Changing a minibinder against Tim10B

The starting design was a 71-residue, three-helix minibinder modelled against a helical surface of the mitochondrial import inner membrane translocase subunit Tim10B from Schizophora. All structures and effects on binding described here were computed predictions, not laboratory measurements.

Target sequence: MDSNLRNLKDFFTLYNKVTELCFSRCVDNLSQRDLGGHEDLCVDRCVTKFARFNQNMMKVYVDVQTTINAKRMEEMEENARKAEQQQREQEKERLKEAAATAVLTPVQPPVAGNLSM

Starting design: SPEEERAKAEGRITAEILLKAAVEVLEAENVEPKAERIISRAAEILANPNLSPGQKQGQVSFLLFEELSPN

In silico complex, binder last:
């Protein structure tokens, strides 16, 4: 199933838990029979406090993620330099082997075949 | 699989972010006896392999809110 649907489902599950907590706190604090104004305002403020708390956590998450991405880019650059260095060393070894082989196989001039009459 | 390894890494990052935020809030609230219990409970959530990174983030956020908000 889509990860976007799972994220949305997880968000609603969390929202419901927060709402239940807020009702438990706000209703216990009220002993009046009027269920309208003060209880609704208390729950709204409680849920709003959670939303702001969670946004602050997300800000910290983004800050740490930025630091980790910068470290990953540094590691990728270091790995690229090491791979380039290995490639240069392998090319040097190929050139040494080619040079050694060339010494063992002397160059011969082309055959001149047009002296017939 | 590469997707599973990426999800595990994201889960560890989420845990570090939430633990760092919890430490900052606990230092500001001077709740030292509570801090060890809260960190231990957060560690249990983060160690649960059955939870996605989003579930871990939500449950740790809820734990911190529940423990640090006034009654």
């Amino acid at each position: 199933m889509d990860s976007n649907l799972r994220n949305l489902k997880d968000f609603f599950t969390l929202y419901n838990k927060v709402t239940e907590l807020c009702f438990s706190r706000c209703v216990d604090n009220l002993s009046q029979r009027d269920l309208g104004g003060h209880e609704d305002l208390c729950v709204d403020r409680c849920v709003t406090k959670f939303a702001r708390f969670n946004q602050n956590m997300m800000k910290v998450y983004v800050d740490v993620q930025t630091t980790i991405n910068a470290k990953r880019m540094e590691e990728m650059e270091e790995n690229a330099r090491k791979a380039e260095q290995q490639q240069r060393e392998q090319e040097k070894e190929r050139l040494k082997e080619a040079a050694a082989t060339a010494v063992l196989t002397p160059v011969q001039p082309p055959v001149a075949g047009n002296l017939s009459m | 699989s590469p997707e599973e390894e990426r999800a595990k890494a994201e889960g560890r990052i989420t845990a570090e972010i939430l633990l760092k935020a919890a430490v900052e809030v606990l230092e500001a609230e001077n709740v030292e006896p509570k801090a060890e219990r809260i960190i231990s409970r957060a560690a249990e959530i983060l160690a649960n392999p059955n939870l996605s990174p989003g579930q871990k983030q939500g449950q740790v956020s809820f734990l911190l809110f529940e423990e640090l908000s006034p009654n």

Binder helix 3 supplied most of the interface. Its F62 lay against target K17, V18 and L21, and its F65 among target L21, C46, K49, F50 and F53. Binder S61 hydrogen-bonded to target N54, as did the backbone of binder E66 to target R25. From helix 1, I17 rested on target Y61 and V64, and A21 on target M57. Each mutant was built from and compared with the reference, the best design so far.

1. P70D, in the binder's C-terminal loop, ranked better and became the reference. Proline had grazed target R25 and K49, while aspartate grazed only R25. A negative charge may suit this basic neighborhood, but such faint contacts did not establish a cause.

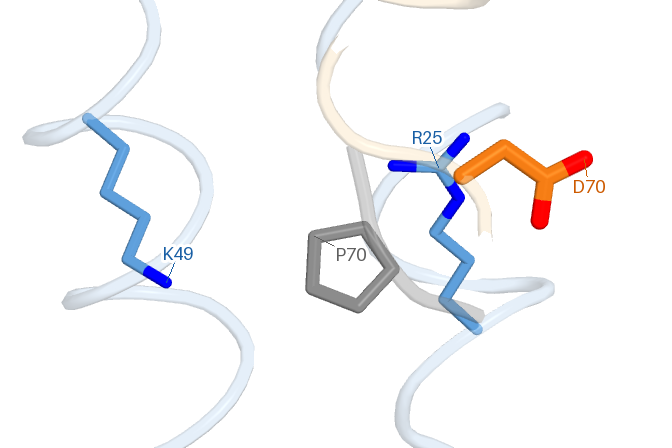
P70D near target R25 and K49, with the old side chain gray, the new one orange and target residues blue. These views use one predicted model apiece and draw its polar contacts as dashes; a bond that most other predictions lack is treated as absent in the text.

2. Q55E/S61A, both in helix 3, scored far below the reference. Binder Q55 had rested on target D10 and S61 had hydrogen-bonded to target N54; the mutant could not be placed reliably. Either putting an acid beside an acid or removing the hydroxyl could have been responsible.

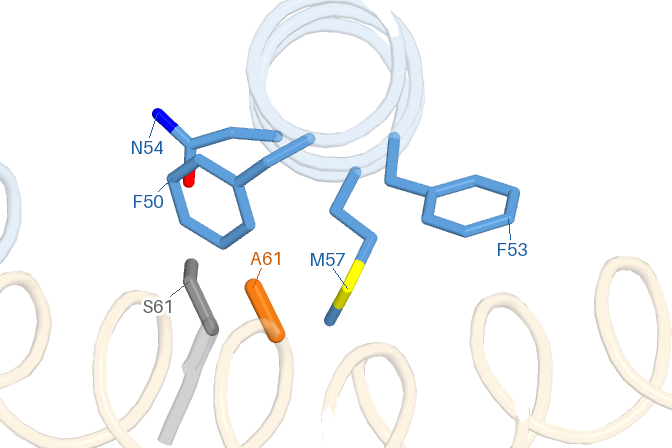
S61A with target F50, F53, N54 and M57.

3. S61A alone was predicted to be strongly deleterious. No dependable binding arrangement emerged. Alanine is serine without its hydroxyl, so losing the hydrogen bond to target N54 was the likely cause. This change was enough to account for the previous result, leaving the effect of Q55E unknown.

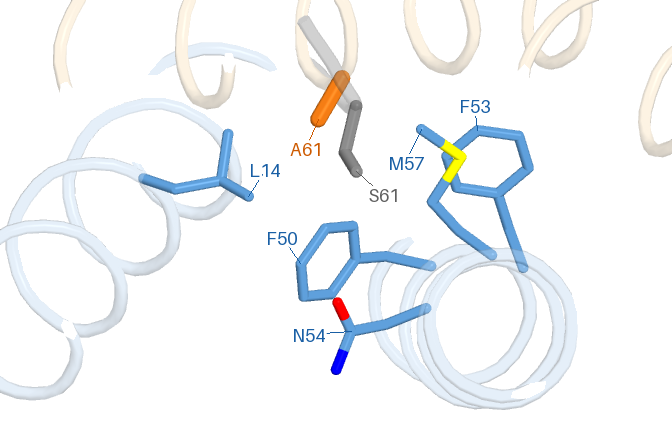
S61A among target L14, F50, F53, N54 and M57.

4. P53G, early in binder helix 3, ranked worse. Neither residue made steady contact with the target, so the interface offered no explanation. Exchanging rigid proline for flexible glycine may have loosened the start of the helix.

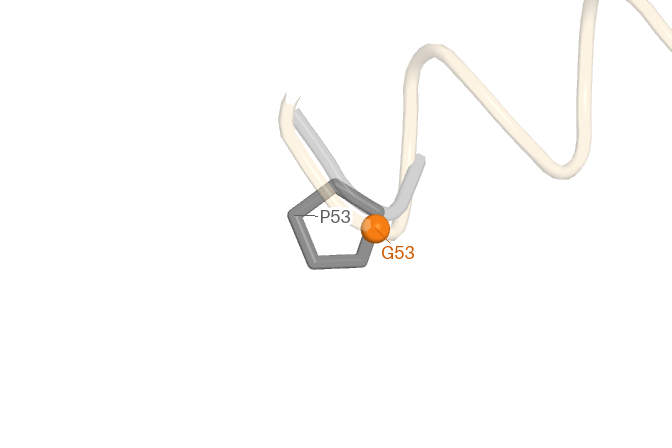
P53G, with no target residue close enough to draw.

5. F65M/S69D was heavily disfavored by the calculation. In helix 3, the F65 ring had nestled among target L21, K49, F50 and F53, while loop residue S69 had hydrogen-bonded to target R25. The mutant's position was uncertain. Flexible methionine may fill that aromatic site poorly, but the loop change could also have contributed.

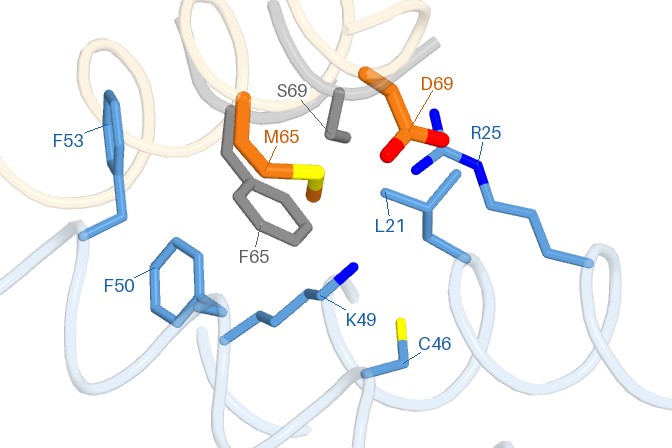
F65M/S69D laid onto the earlier pose, with target L21, R25, K49, F50 and F53.

6. V25T/F62Y ranked far worse. Binder V25, in helix 1, had touched target F53 and V60, and F62, in helix 3, had covered target L14, K17, V18 and L21. No reliable complex resulted. Both changes brought a hydroxyl to largely nonpolar contacts, where burial can be costly, but their effects could not be separated.

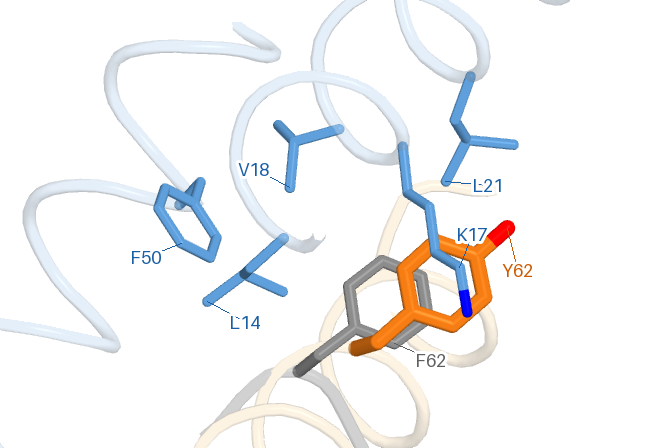
F62Y beside target L14, K17, V18 and L21.

7. S61A/E66R, both in helix 3, was computed to be highly unfavorable. The binder shifted, and A61 only brushed target F50, F53 and N54, without the hydrogen bond. Arginine at 66 retained glutamate's contact with target L21 and the backbone bond to target R25. It evidently could not compensate for S61A.

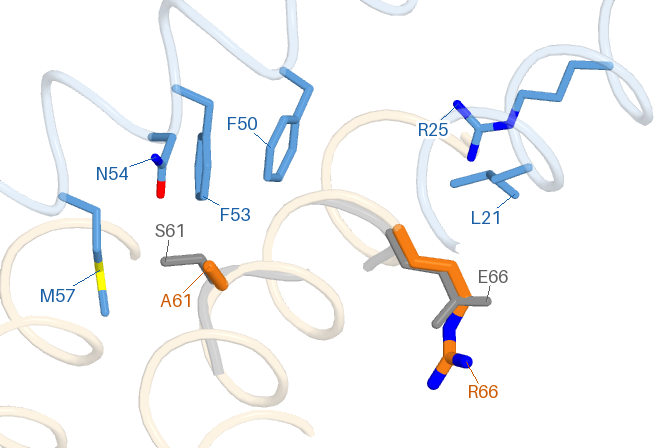
S61A/E66R with target L21, R25, F50, F53 and N54.

8. V60A, in binder helix 3, scored far below the reference. The valine had only skimmed target M57, yet the mutant had no trustworthy placement. That slight contact did not explain the loss; the valine may have supported the binder's own fold.

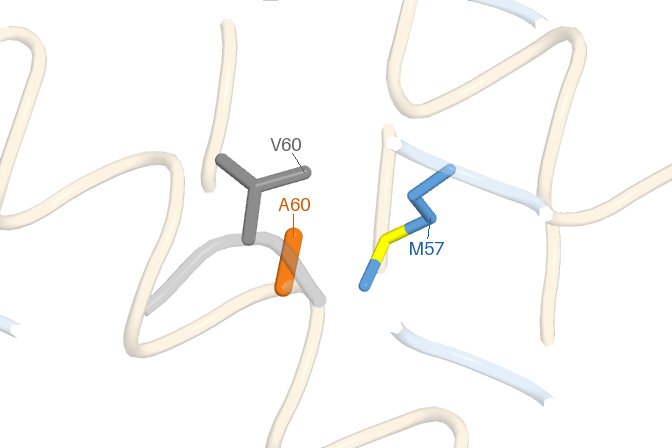
Binder V60A near target M57.

9. E16L, in helix 1, was strongly disfavored. Glutamate had formed a salt bridge with target R72, which leucine cannot make, and the complex became uncertain. The charge pair may have helped position helix 1 in this reference.

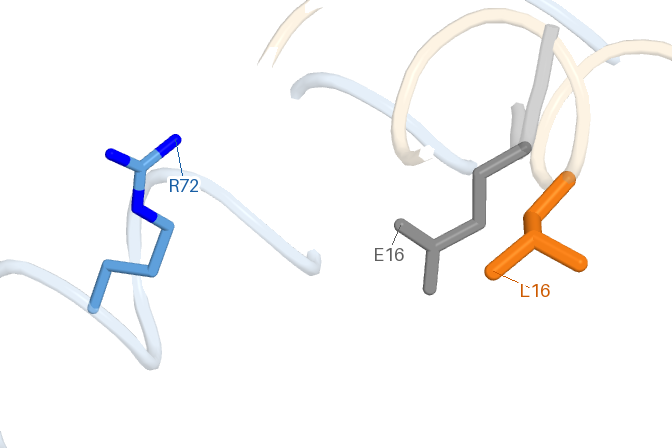
E16L beside target R72.

10. S61A/D70S ranked far worse. It removed the hydroxyl that had bonded to target N54 and the loop charge near target R25, and yielded no reliable arrangement. Since S61A alone had done likewise, little could be learned about D70S.

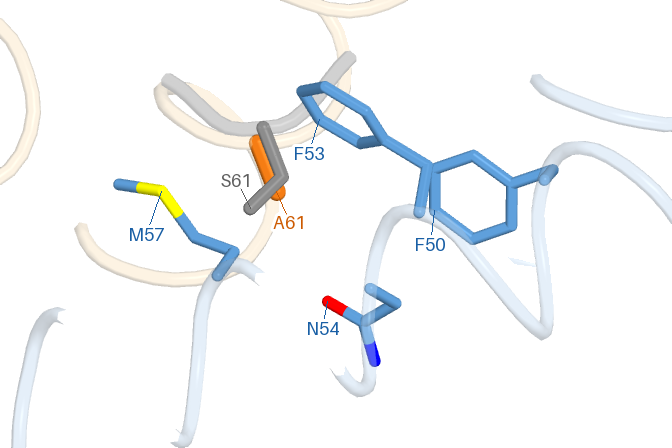
S61A facing target F50, F53, N54 and M57.

11. V25T/Q55E was predicted to be severely deleterious. The original residues had met target F53 and V60, and target D10, respectively; their replacements could not be located with confidence. Repulsion between binder E55 and target D10 was plausible, as was a poorer fit for threonine, but neither change was tested alone.

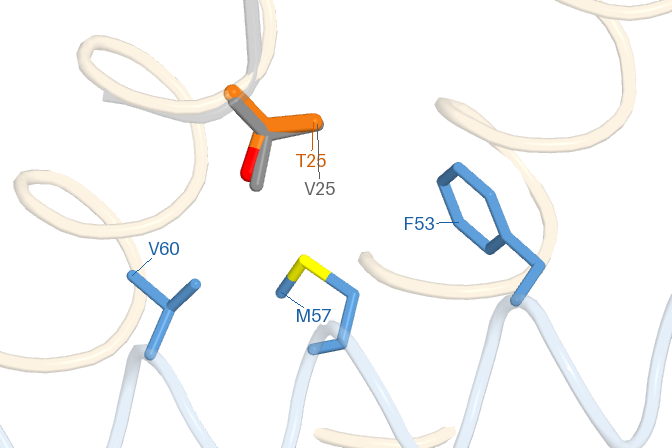
V25T laid onto the earlier pose, with target F53, M57 and V60.

12. For A21Y/Q57S, the computed result was very unfavorable. Binder A21, in helix 1, had sat against target V60, while Q57, in helix 3, had hydrogen-bonded to target N54 and touched M58. The mutant lacked a well-defined placement. Tyrosine may have crowded the interface, or serine may have been too short to reach those partners.

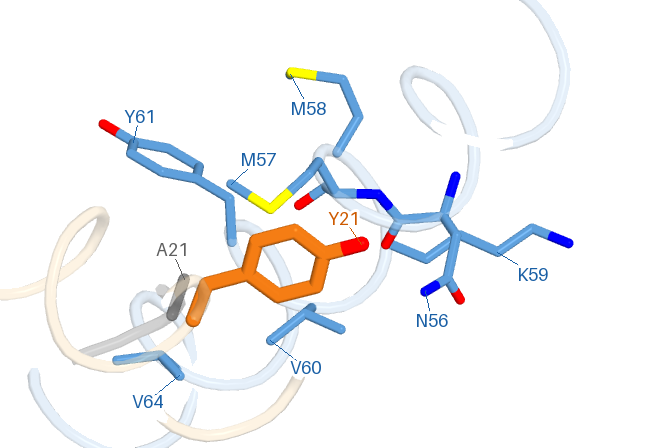
A21Y laid onto the earlier pose, with target N56, M57, V60 and Y61.

13. V25D/E44K scored far above the reference and replaced it, with P70D retained. Where valine had touched target F53 and V60, aspartate kept the F53 contact and added a salt bridge to target R52 and a hydrogen bond to N56. Elsewhere on helix 1, binder R6 paired with target E75, though it approached the like-charged R72, and binder E10 met target I68. Binder I17 lost target Y61 and Q65, and binder K20 lost target V64. Position 44, in helix 2, had no steady target contact before or after. The new polar bonds made V25D the likelier contributor, although it was never isolated.

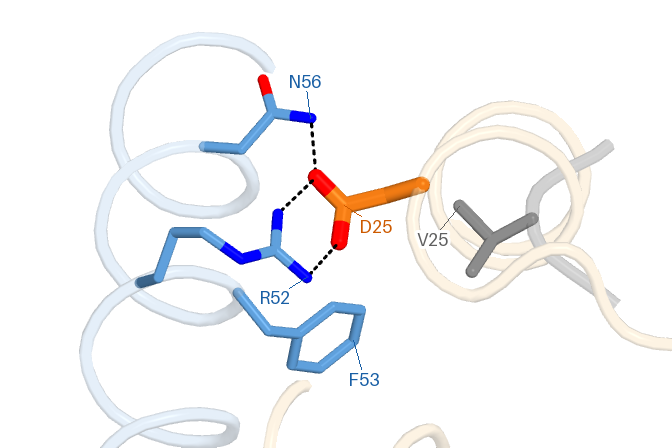
V25D with target R52, F53 and N56, the old binder laid onto the new pose.

14. S1G/K8R was predicted to be about neutral and was not kept. Neither the N-terminal residue nor position 8 in helix 1 steadily touched the target, before or after. Binder A22 and S61 lost their contacts with target M57, apparently at little cost.

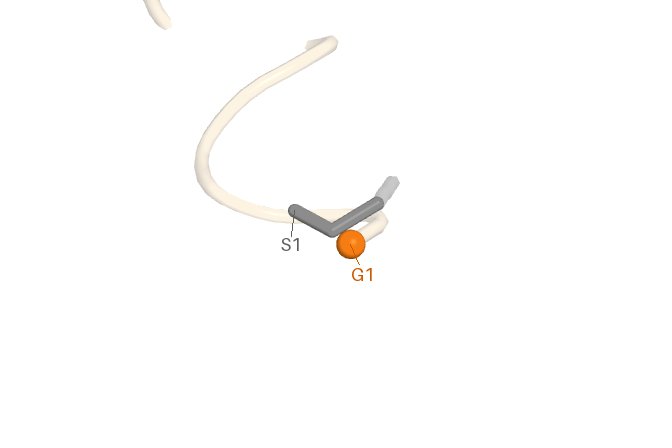
S1G, with no target residue close enough to draw.

15. L18K, in helix 1, ranked far worse. Leucine had lain against target V60 and Y61, and with lysine no dependable complex was found. Burying a charge against this hydrophobic patch was probably too costly.

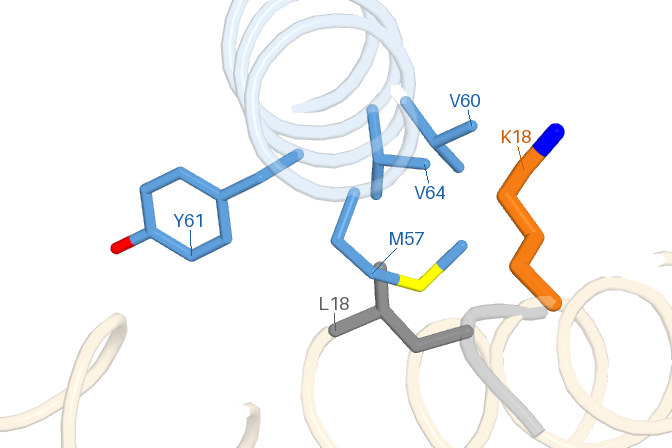
L18K laid onto the earlier pose, with target M57, V60, Y61 and V64.

16. E66K, in helix 3, scored about level with the reference, which stayed unchanged. Lysine preserved the contact with target L21 and the backbone hydrogen bond to target R25, though binder S61 lost touch with target M57. The charge reversal was probably tolerated because neither preserved interaction needed a charged tip.

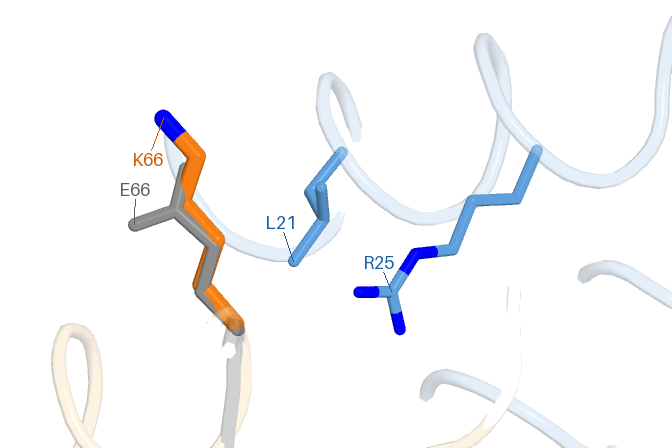
E66K beside target L21 and R25.

The best design overall was mutant 13, carrying V25D/E44K/P70D. It ranked far better than the start, and its interface was predicted with confidence.

Final design: SPEEERAKAEGRITAEILLKAAVEDLEAENVEPKAERIISRAAKILANPNLSPGQKQGQVSFLLFEELSDN

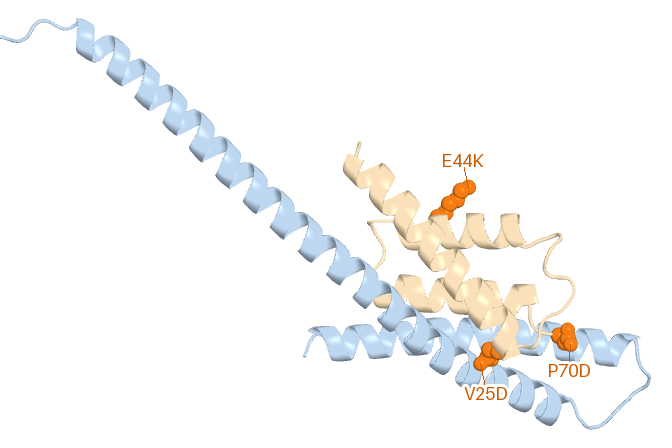
The final complex, with the target pale blue, the binder pale orange and side chains that differ from the start as orange spheres.

Against Tim10B, the predictions favored a hydrophobic center secured by specific polar bonds. Binder F62 and F65 covered the target surface around L21, F50 and F53, and nonpolar binder L18 met target V60 and Y61. The clearest polar requirement was the hydroxyl of binder S61, which shared target N54 with binder Q57. Aspartate was favored at binder position 70, near target R25, and, together with E44K, at position 25, facing target R52 and N56. Position 66 accepted either charge on a long side chain.

The calculations argued against removing the binder's S61 hydroxyl, putting lysine at 18, replacing E16 with leucine, shrinking V60 or exchanging P53 for glycine. They also suggested keeping the binder's phenylalanines at 62 and 65, a small residue at 21 and glutamines at 55 and 57, although that evidence came only from paired changes.